# Mutations in a minibinder against a Rhodovibrio DUF6314 protein

The target is a DUF6314 domain-containing protein from Rhodovibrio.

Target sequence: MPVYDLCAFFVGRWAIVREIEDRRAGVRHVMRGSGTFALPSGDPAGLLYDETVTWRPAGQEMTGTRRYRIANLAGARAEVLFDDGRPFHALDLSAGTCAVHHDCPPDVYDGLYRVLDTDRFTVRWAVTGPRKDSVLMTTFKREP

Starting binder sequence: MNFDELSRLLNEKHEVKKVKEYTVKYRRYGDNVILAIPGLVLSPGPPWVIKAKEFEAFLEYLK

A model of the two together, with the target as the first chain:
Amino acid sequence: MPVYDLCAFFVGRWAIVREIEDRRAGVRHVMRGSGTFALPSGDPAGLLYDETVTWRPAGQEMTGTRRYRIANLAGARAEVLFDDGRPFHALDLSAGTCAVHHDCPPDVYDGLYRVLDTDRFTVRWAVTGPRKDSVLMTTFKREP
Amino acid sequence: MNFDELSRLLNEKHEVKKVKEYTVKYRRYGDNVILAIPGLVLSPGPPWVIKAKEFEAFLEYLK
Repeated sequence: MPVYDLCAFFVGRWAIVREIEDRRAGVRHVMRGSGTFALPSGDPAGLLYDETVTWRPAGQEMTGTRRYRIANLAGARAEVLFDDGRPFHALDLSAGTCAVHHDCPPDVYDGLYRVLDTDRFTVRWAVTGPRKDSVLMTTFKREP
Repeated sequence: MNFDELSRLLNEKHEVKKVKEYTVKYRRYGDNVILAIPGLVLSPGPPWVIKAKEFEAFLEYLK
């Protein structure tokens, strides 16, 4: 589904499920939690993405957090940044999908955003490198 | 604790432990361990929190 207003689409709270296939180790992981896209006070050109997930490797409960910044919002386009402001990737959802790329030598990150409907999108990452071979699929479902 | 506080605490002070191919950055903080494992989930990895009593069992799991 095309998205012409990224701000309006992202803003709010999303339930997330992240499935990780670690092909090097031959194991699968599942993480569950939430992500929130919010407008910081006094900054109409950006969003903050805050994520909290739970992961239970072998029965231990671990809680993880993550932050991205969404900058230079202009209709269907933005720049995604790490929490410290370093560039991560560009984003354009005007076609309802966006292939994205990030080099983190010696590793390569290839991503795909797919908007399913007004309340659901997915992000898939393929991570490859000398010591990495993983696929991460995150499903976002808008919470009421 | 939120992302900002966890990140600040881990960046301020941490120890490093290698387990197999993983590098575990961690800090004991009260009854918890704050940790990051670059490249395990996504790089950069999120700060994680685990109960301190579970930390050694988690390190054994990584082996």

Every structure here is predicted, and every binding outcome is inferred from those predictions rather than measured.

## K51P

The binder mutation K51P is predicted to impair binding severely relative to the starting design, which remains the reference. K51, in the binder's fourth strand, has no lasting contact with the target, yet the mutant cannot be placed reliably. Nearby binder residues 47 and 49 form backbone hydrogen bonds with target T65 and T63. Proline lacks an amide hydrogen and restricts the backbone, so it may distort the strand that makes this pairing.

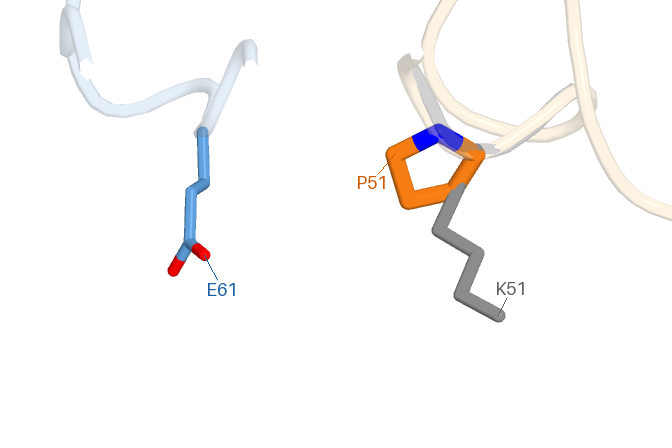
K51P overlaid on the reference pose near target E61, with the old side chain in gray, the new one in orange and the target in blue. In every panel, a dashed line is a polar contact in that particular model; the discussion ignores those that don't recur across predictions.

## P44W and W48H

With P44W and W48H, computed binding drops sharply, and neither is kept. In the reference, binder loop residue P44 touches target F82, while W48, in the fourth strand, lies against target M31, V53, W55, M62, T63 and G64. The mutant has no dependable pose. A smaller, more polar histidine probably covers that largely nonpolar patch poorly, though this pair does not separate the two mutations.

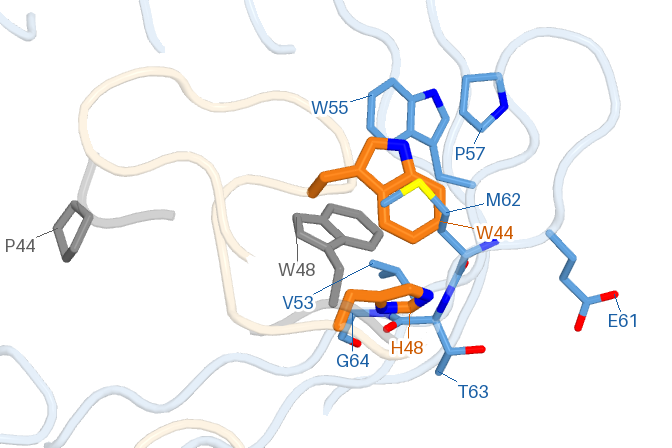
W48H and P44W overlaid on the reference pose, with target residues including V53, W55 and M62.

## P46I and E54D

Together, P46I and E54D are predicted to improve binding, and this mutant becomes the reference. In the binder loop leading into the fourth strand, I46 keeps the proline's contacts with target T65 and R66 and adds G64. In the second helix, D54 rests against target Q60 as the glutamate did. Extra packing or a freer backbone at 46 could explain the gain, but neither mutation is tested alone.

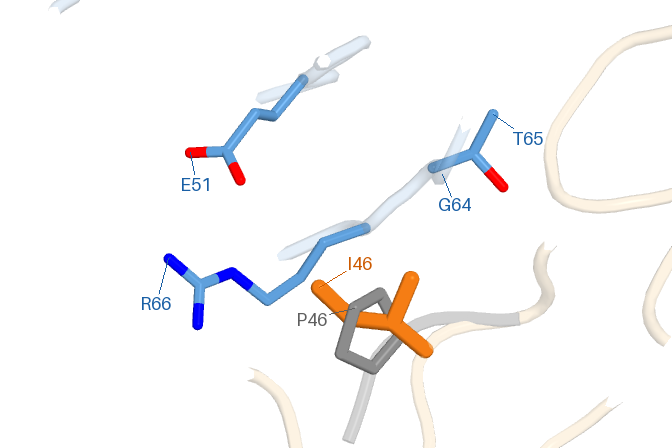
P46I beside target E51, G64, T65 and R66.

## N2D and P47I

Predicted affinity is much higher with N2D and P47I, and both are carried forward. Binder position 2, near the N-terminus, makes no consistent target contact in either form. Position 47, in the fourth strand, keeps its backbone hydrogen bond with target T65.

The preceding binder loop adjusts: V41, L42 and P44 pick up contacts with target W55, S134 and F82, respectively, while I46 loses target T65. Isoleucine favors strand geometry far more than proline does and may steady the pairing, although N2D could also contribute.

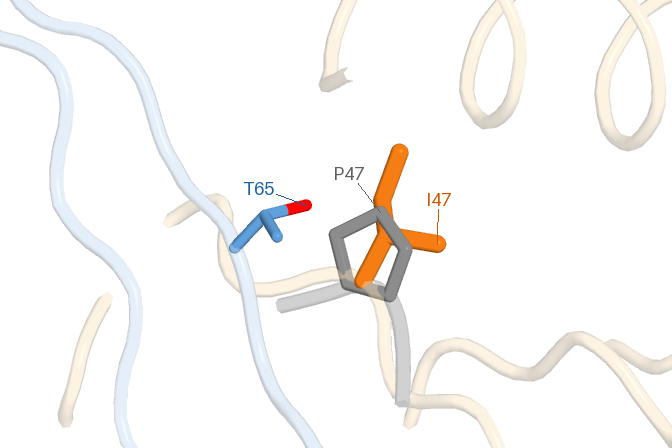
P47I next to target T65.

## F58E and Y61F

The mutant carrying F58E and Y61F is predicted to bind more weakly and is set aside. Both sites are in the binder's second helix. F58 covers target W55, P57 and M62, whereas E58 meets A58, Q60 and M62 and hydrogen-bonds to the Q60 backbone. F61 retains target W55 and P57 but loses A58.

Elsewhere, binder G39 gains a backbone hydrogen bond to target K132, but binder L35 and V41 lose their contacts with target M62, M31 and W55. The new polar bonds apparently do not repay the lost nonpolar packing.

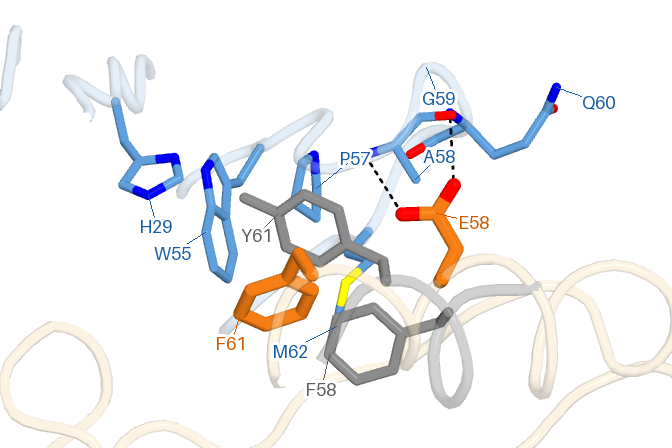
F58E and Y61F near target W55, P57, A58, Q60 and M62.

## V41I

V41I leaves computed binding about the same, so the reference keeps valine. Either side chain at this binder loop position touches target M31 and W55. The extra carbon seems to fit without finding a new partner.

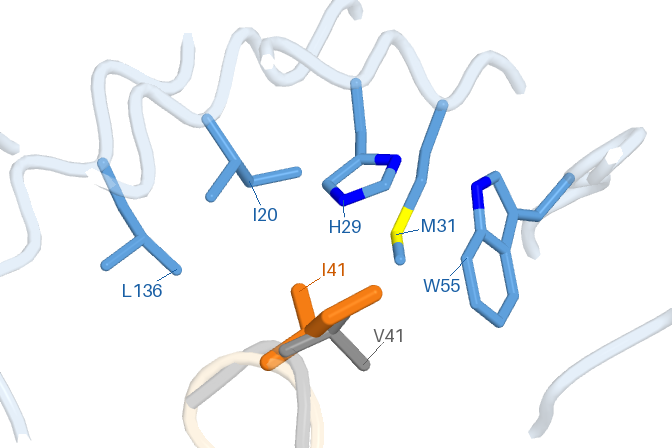
V41I among target I20, H29, M31, W55 and L136.

## F3R and I47Y

Computed binding goes down with F3R and I47Y, and the pair is dropped. In the binder's first helix, R3 keeps the phenylalanine's contacts with target T65, R66, R67 and D83 and adds a salt bridge to D83. Y47 preserves the backbone bond with target T65. Binder L42 trades target S134 for Y109, and binder L35 loses target M62.

Placing a positive charge beside two target arginines may offset the salt bridge, or tyrosine may support the strand less well than isoleucine.

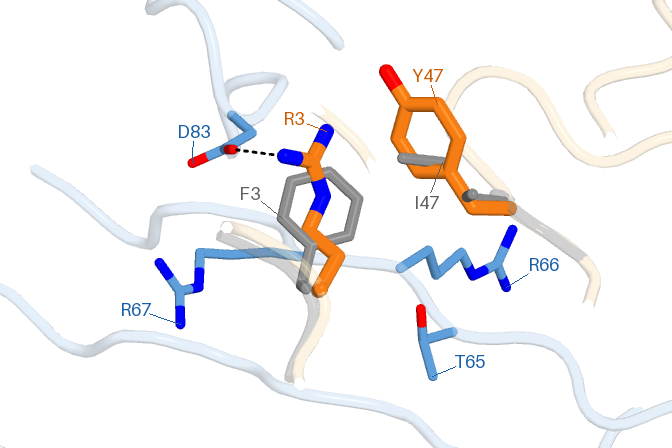
F3R and I47Y with target T65, R66, R67 and D83.

## E21Q and L35Q

E21Q with L35Q makes little difference to predicted affinity, and the reference stands. Binder loop position 21 loses a marginal contact with target R131. In the binder's third strand, L35 sits against target M62, which Q35 only grazes. Neither original contact appears essential.

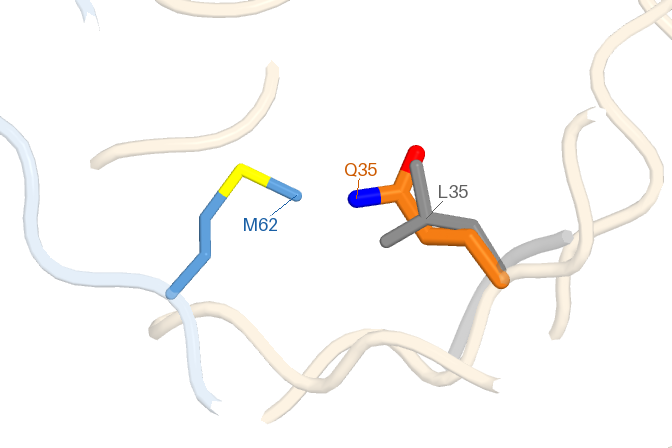
L35Q near target M62.

## P44K

P44K alone is predicted to tighten binding and joins the reference. Like the proline, this binder loop lysine lies against target F82 and Y109, but it also forms a backbone hydrogen bond to target R66. The loop rearranges too: binder V41 moves from target M31 and W55 to V127, K132 and L136, and binder L40 leaves target W55.

No salt bridge appears, so the benefit plausibly comes from releasing the backbone while lysine's long hydrocarbon stem maintains contact with the aromatic rings.

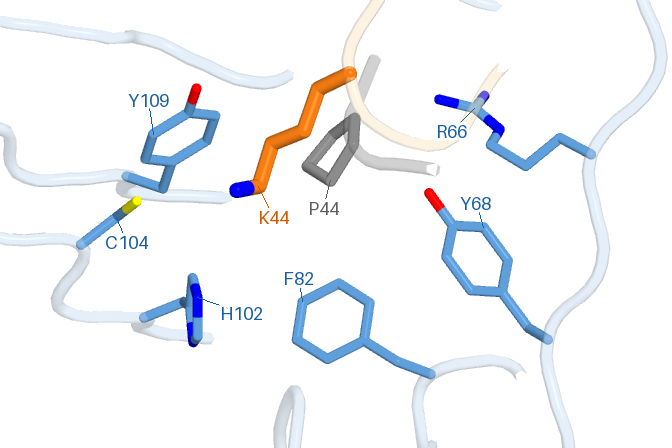
P44K with target residues including R66, F82 and Y109.

## L35F

Predicted affinity holds about level with L35F, which is not adopted. Phenylalanine in the binder's third strand meets target M62 just as leucine does, and binder L6 settles against target T65. Taken with the earlier glutamine, this suggests that position 35 accepts quite different uncharged side chains.

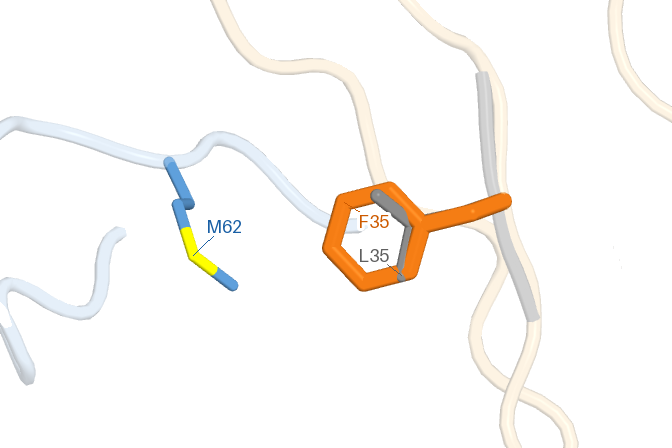
L35F beside target M62.

## L6E and L35E

Combining L6E and L35E is predicted to weaken binding greatly, so both are discarded. In the reference, L6 in the binder's first helix brushes target T65, and L35 contacts target M62. Neither glutamate holds a target contact. The binder shifts position, and its F3 comes away from target R66, R67 and D83.

Since glutamine and phenylalanine are tolerated at 35, a charge there may be the problem. The glutamate at 6 could equally be unsettling the helix that carries F3.

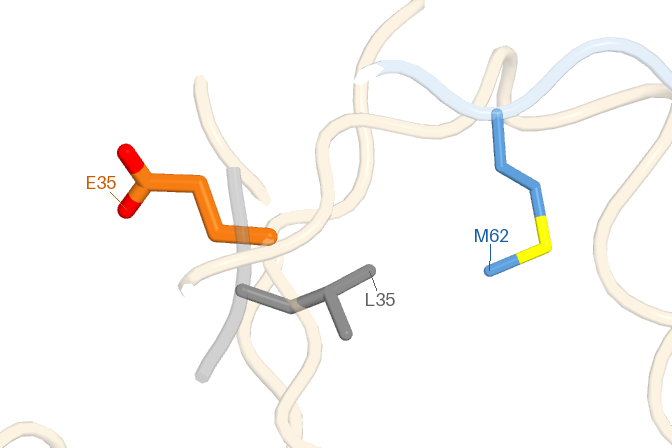
L35E with target M62.

## I46F and D54N

The I46F and D54N mutant is predicted to bind about as tightly as the reference, which stays in place. In the binder loop, I46 touches target G64 and R66, and the larger F46 also reaches E51, V53 and T65. In the second helix, N54 adds a hydrogen bond to the existing contact with target Q60. Additional contacts do not necessarily raise predicted affinity.

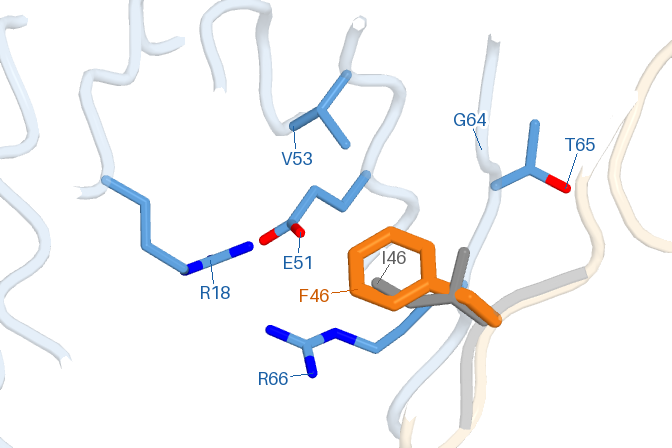
I46F among target R18, E51, V53, G64, T65 and R66.

## E21W and D54H

Computed binding is essentially unchanged by E21W and D54H, and neither is retained. Binder loop residue W21 leans on target R131, which the glutamate only skimmed. H54 stays against target Q60 and gains a hydrogen bond to it. Both partners lie in target loops, where flexibility or competition from water might limit the value of these contacts.

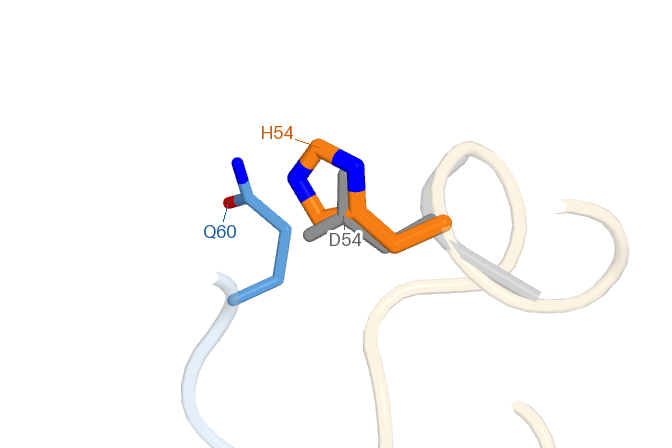
D54H next to target Q60.

## W48H

On its own, W48H sends predicted affinity far lower and is rejected. The binder's tryptophan spans target M31, V53, W55 and M62 through G64, and with histidine no reliable bound arrangement emerges. The broad indole ring therefore looks like a central anchor. Its loss could account for the earlier result with P44W, leaving the effect of tryptophan at 44 unknown.

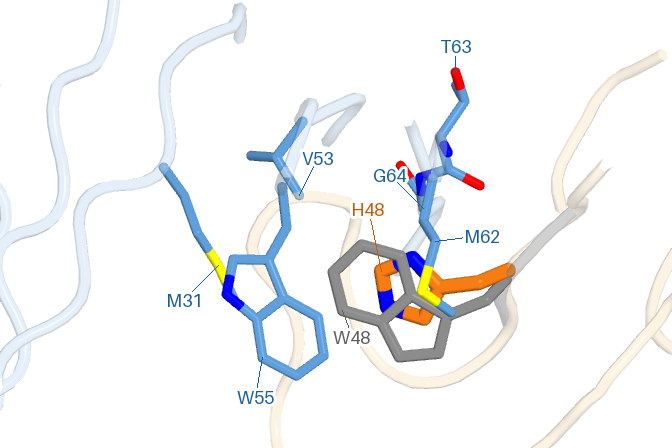
W48H overlaid on the reference pose, with target M31, V53, W55, M62, T63 and G64.

## L6I and I50E

L6I and I50E together are predicted to impair binding heavily, and the reference is unchanged. Binder position 6 still only grazes target T65, and position 50, in the fourth strand, still touches target M62, so the contacts do not explain the loss. One possibility is the cost of stripping water from a carboxylate beside methionine, though the β-branched isoleucine could also disturb the first helix.

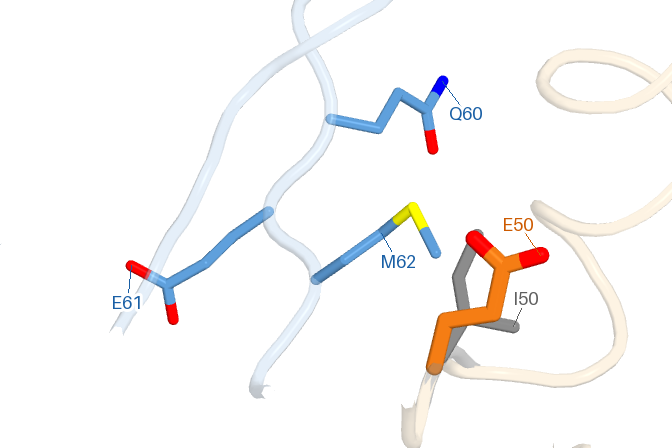
I50E near target Q60, E61 and M62.

## L42R and I46E

Predicted affinity is lower with the binder loop mutations L42R and I46E, which are not kept. L42 nestles among target I20, H29, M31 and W55. R42 instead lies against target R66, Y109 and L136 and hydrogen-bonds to Y68, with its charge close to target R18 and R66. E46 forms a salt bridge with target R66 but loses G64.

Other contacts move as well: binder V41 returns to target M31 from V127 and K132, and binder L35 loses target M62. Charge repulsion and the loss of leucine's packing may outweigh the new polar bonds.

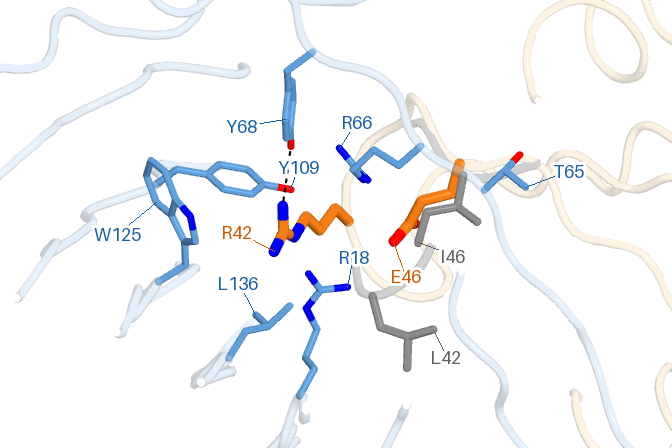
L42R and I46E, with the reference binder overlaid on the mutant pose, near target R18, R66, Y68, Y109 and L136.

## K20G

K20G has no appreciable effect on computed binding and is left out. Neither residue at this binder loop position engages the target consistently. Binder Y61 loses its contact with target W55, apparently at little cost.

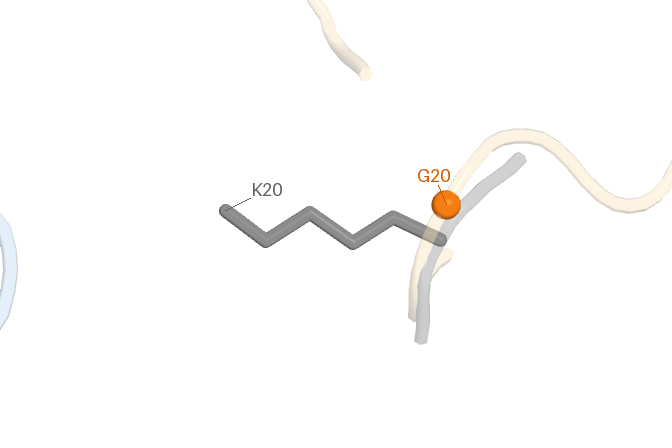
K20G, with no target residue close enough to draw.

## G39Q

With G39Q, predicted affinity stays roughly where it is, and the reference keeps glycine. Both residues make only glancing contact with target K132. This binder loop position seems to have room for a side chain without benefiting from this one.

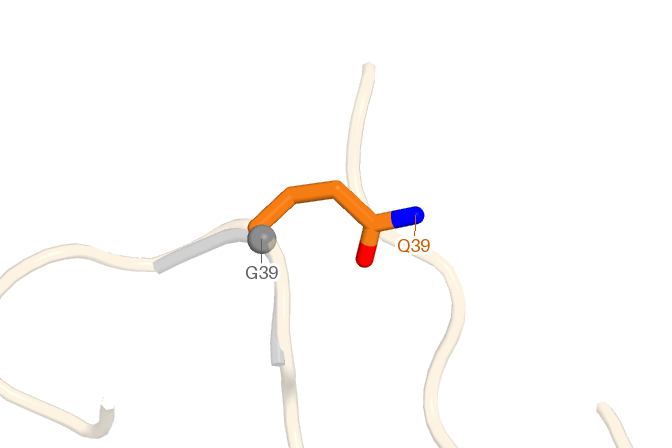
G39Q, with no target residue within drawing range.

## F3H and K44Y

F3H and K44Y are predicted to leave binding much as it is, so they are not carried forward. In the binder's first helix, H3 hydrogen-bonds to target T65, including its backbone, and keeps R66 and R67 but loses D83. In the loop, Y44 retains the backbone bond to target R66 and the contacts with F82 and Y109. It also reaches target C104 and H102, hydrogen-bonding to the latter.

This fits the idea that the backbone bond at 44 matters more than lysine's charge, although the two mutations could have opposing effects.

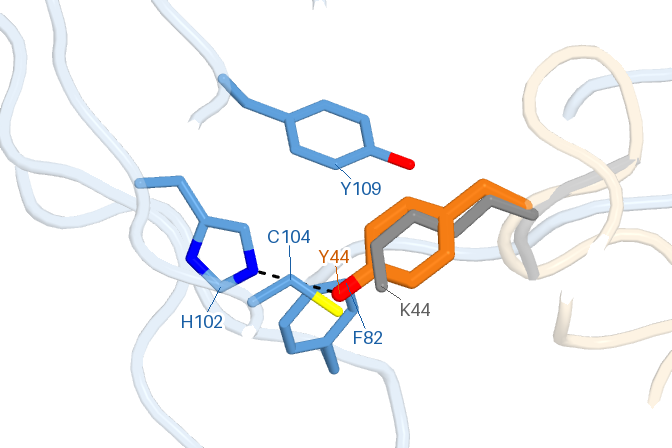
K44Y with target F82, H102, C104 and Y109.

## The design with N2D, P44K, P46I, P47I and E54D

The best design overall is the reference established by P44K, which also carries N2D, P46I, P47I and E54D. It is predicted to bind far more tightly than the starting design, and its interface is modelled with confidence.

Final binder sequence: MDFDELSRLLNEKHEVKKVKEYTVKYRRYGDNVILAIPGLVLSKGIIWVIKAKDFEAFLEYLK

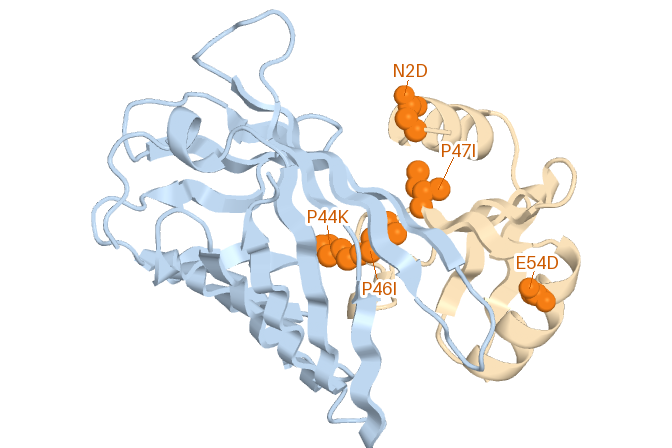
The whole final complex, with the target in pale blue, the binder in pale orange and the side chains that differ from the start as orange spheres.

## What this target wants from a binder

The predictions favor a binder strand that pairs with target T65 and T63 through the backbone of positions 47 and 49, here isoleucine and valine. Between them, tryptophan at 48 covers the target's M31, V53, W55 and M62 patch and is the clearest side-chain requirement.

Around that anchor, they favor nonpolar binder residues: L42 near target M31 and W55, I50 on target M62, F58 over target W55 and P57, and F3 along target T65 to R67. The evidence for each comes from paired mutations, and histidine is also tolerated at 3. Binder position 44 does well with lysine, and apparently tyrosine, both of which allow a backbone bond to target R66. Isoleucine or phenylalanine suits position 46.

Proline in or just before the pairing strand is best avoided: every predicted gain includes the removal of one, and adding one at 51 is strongly disfavored. Mutants that put charges in place of nonpolar residues at binder positions 3, 6, 35, 42, 46, 50 or 58 all have lower predicted affinity, even when a salt bridge forms, though none of these mutations is tested alone. Extra contacts with target Q60 or R131 bring no evident predicted gain.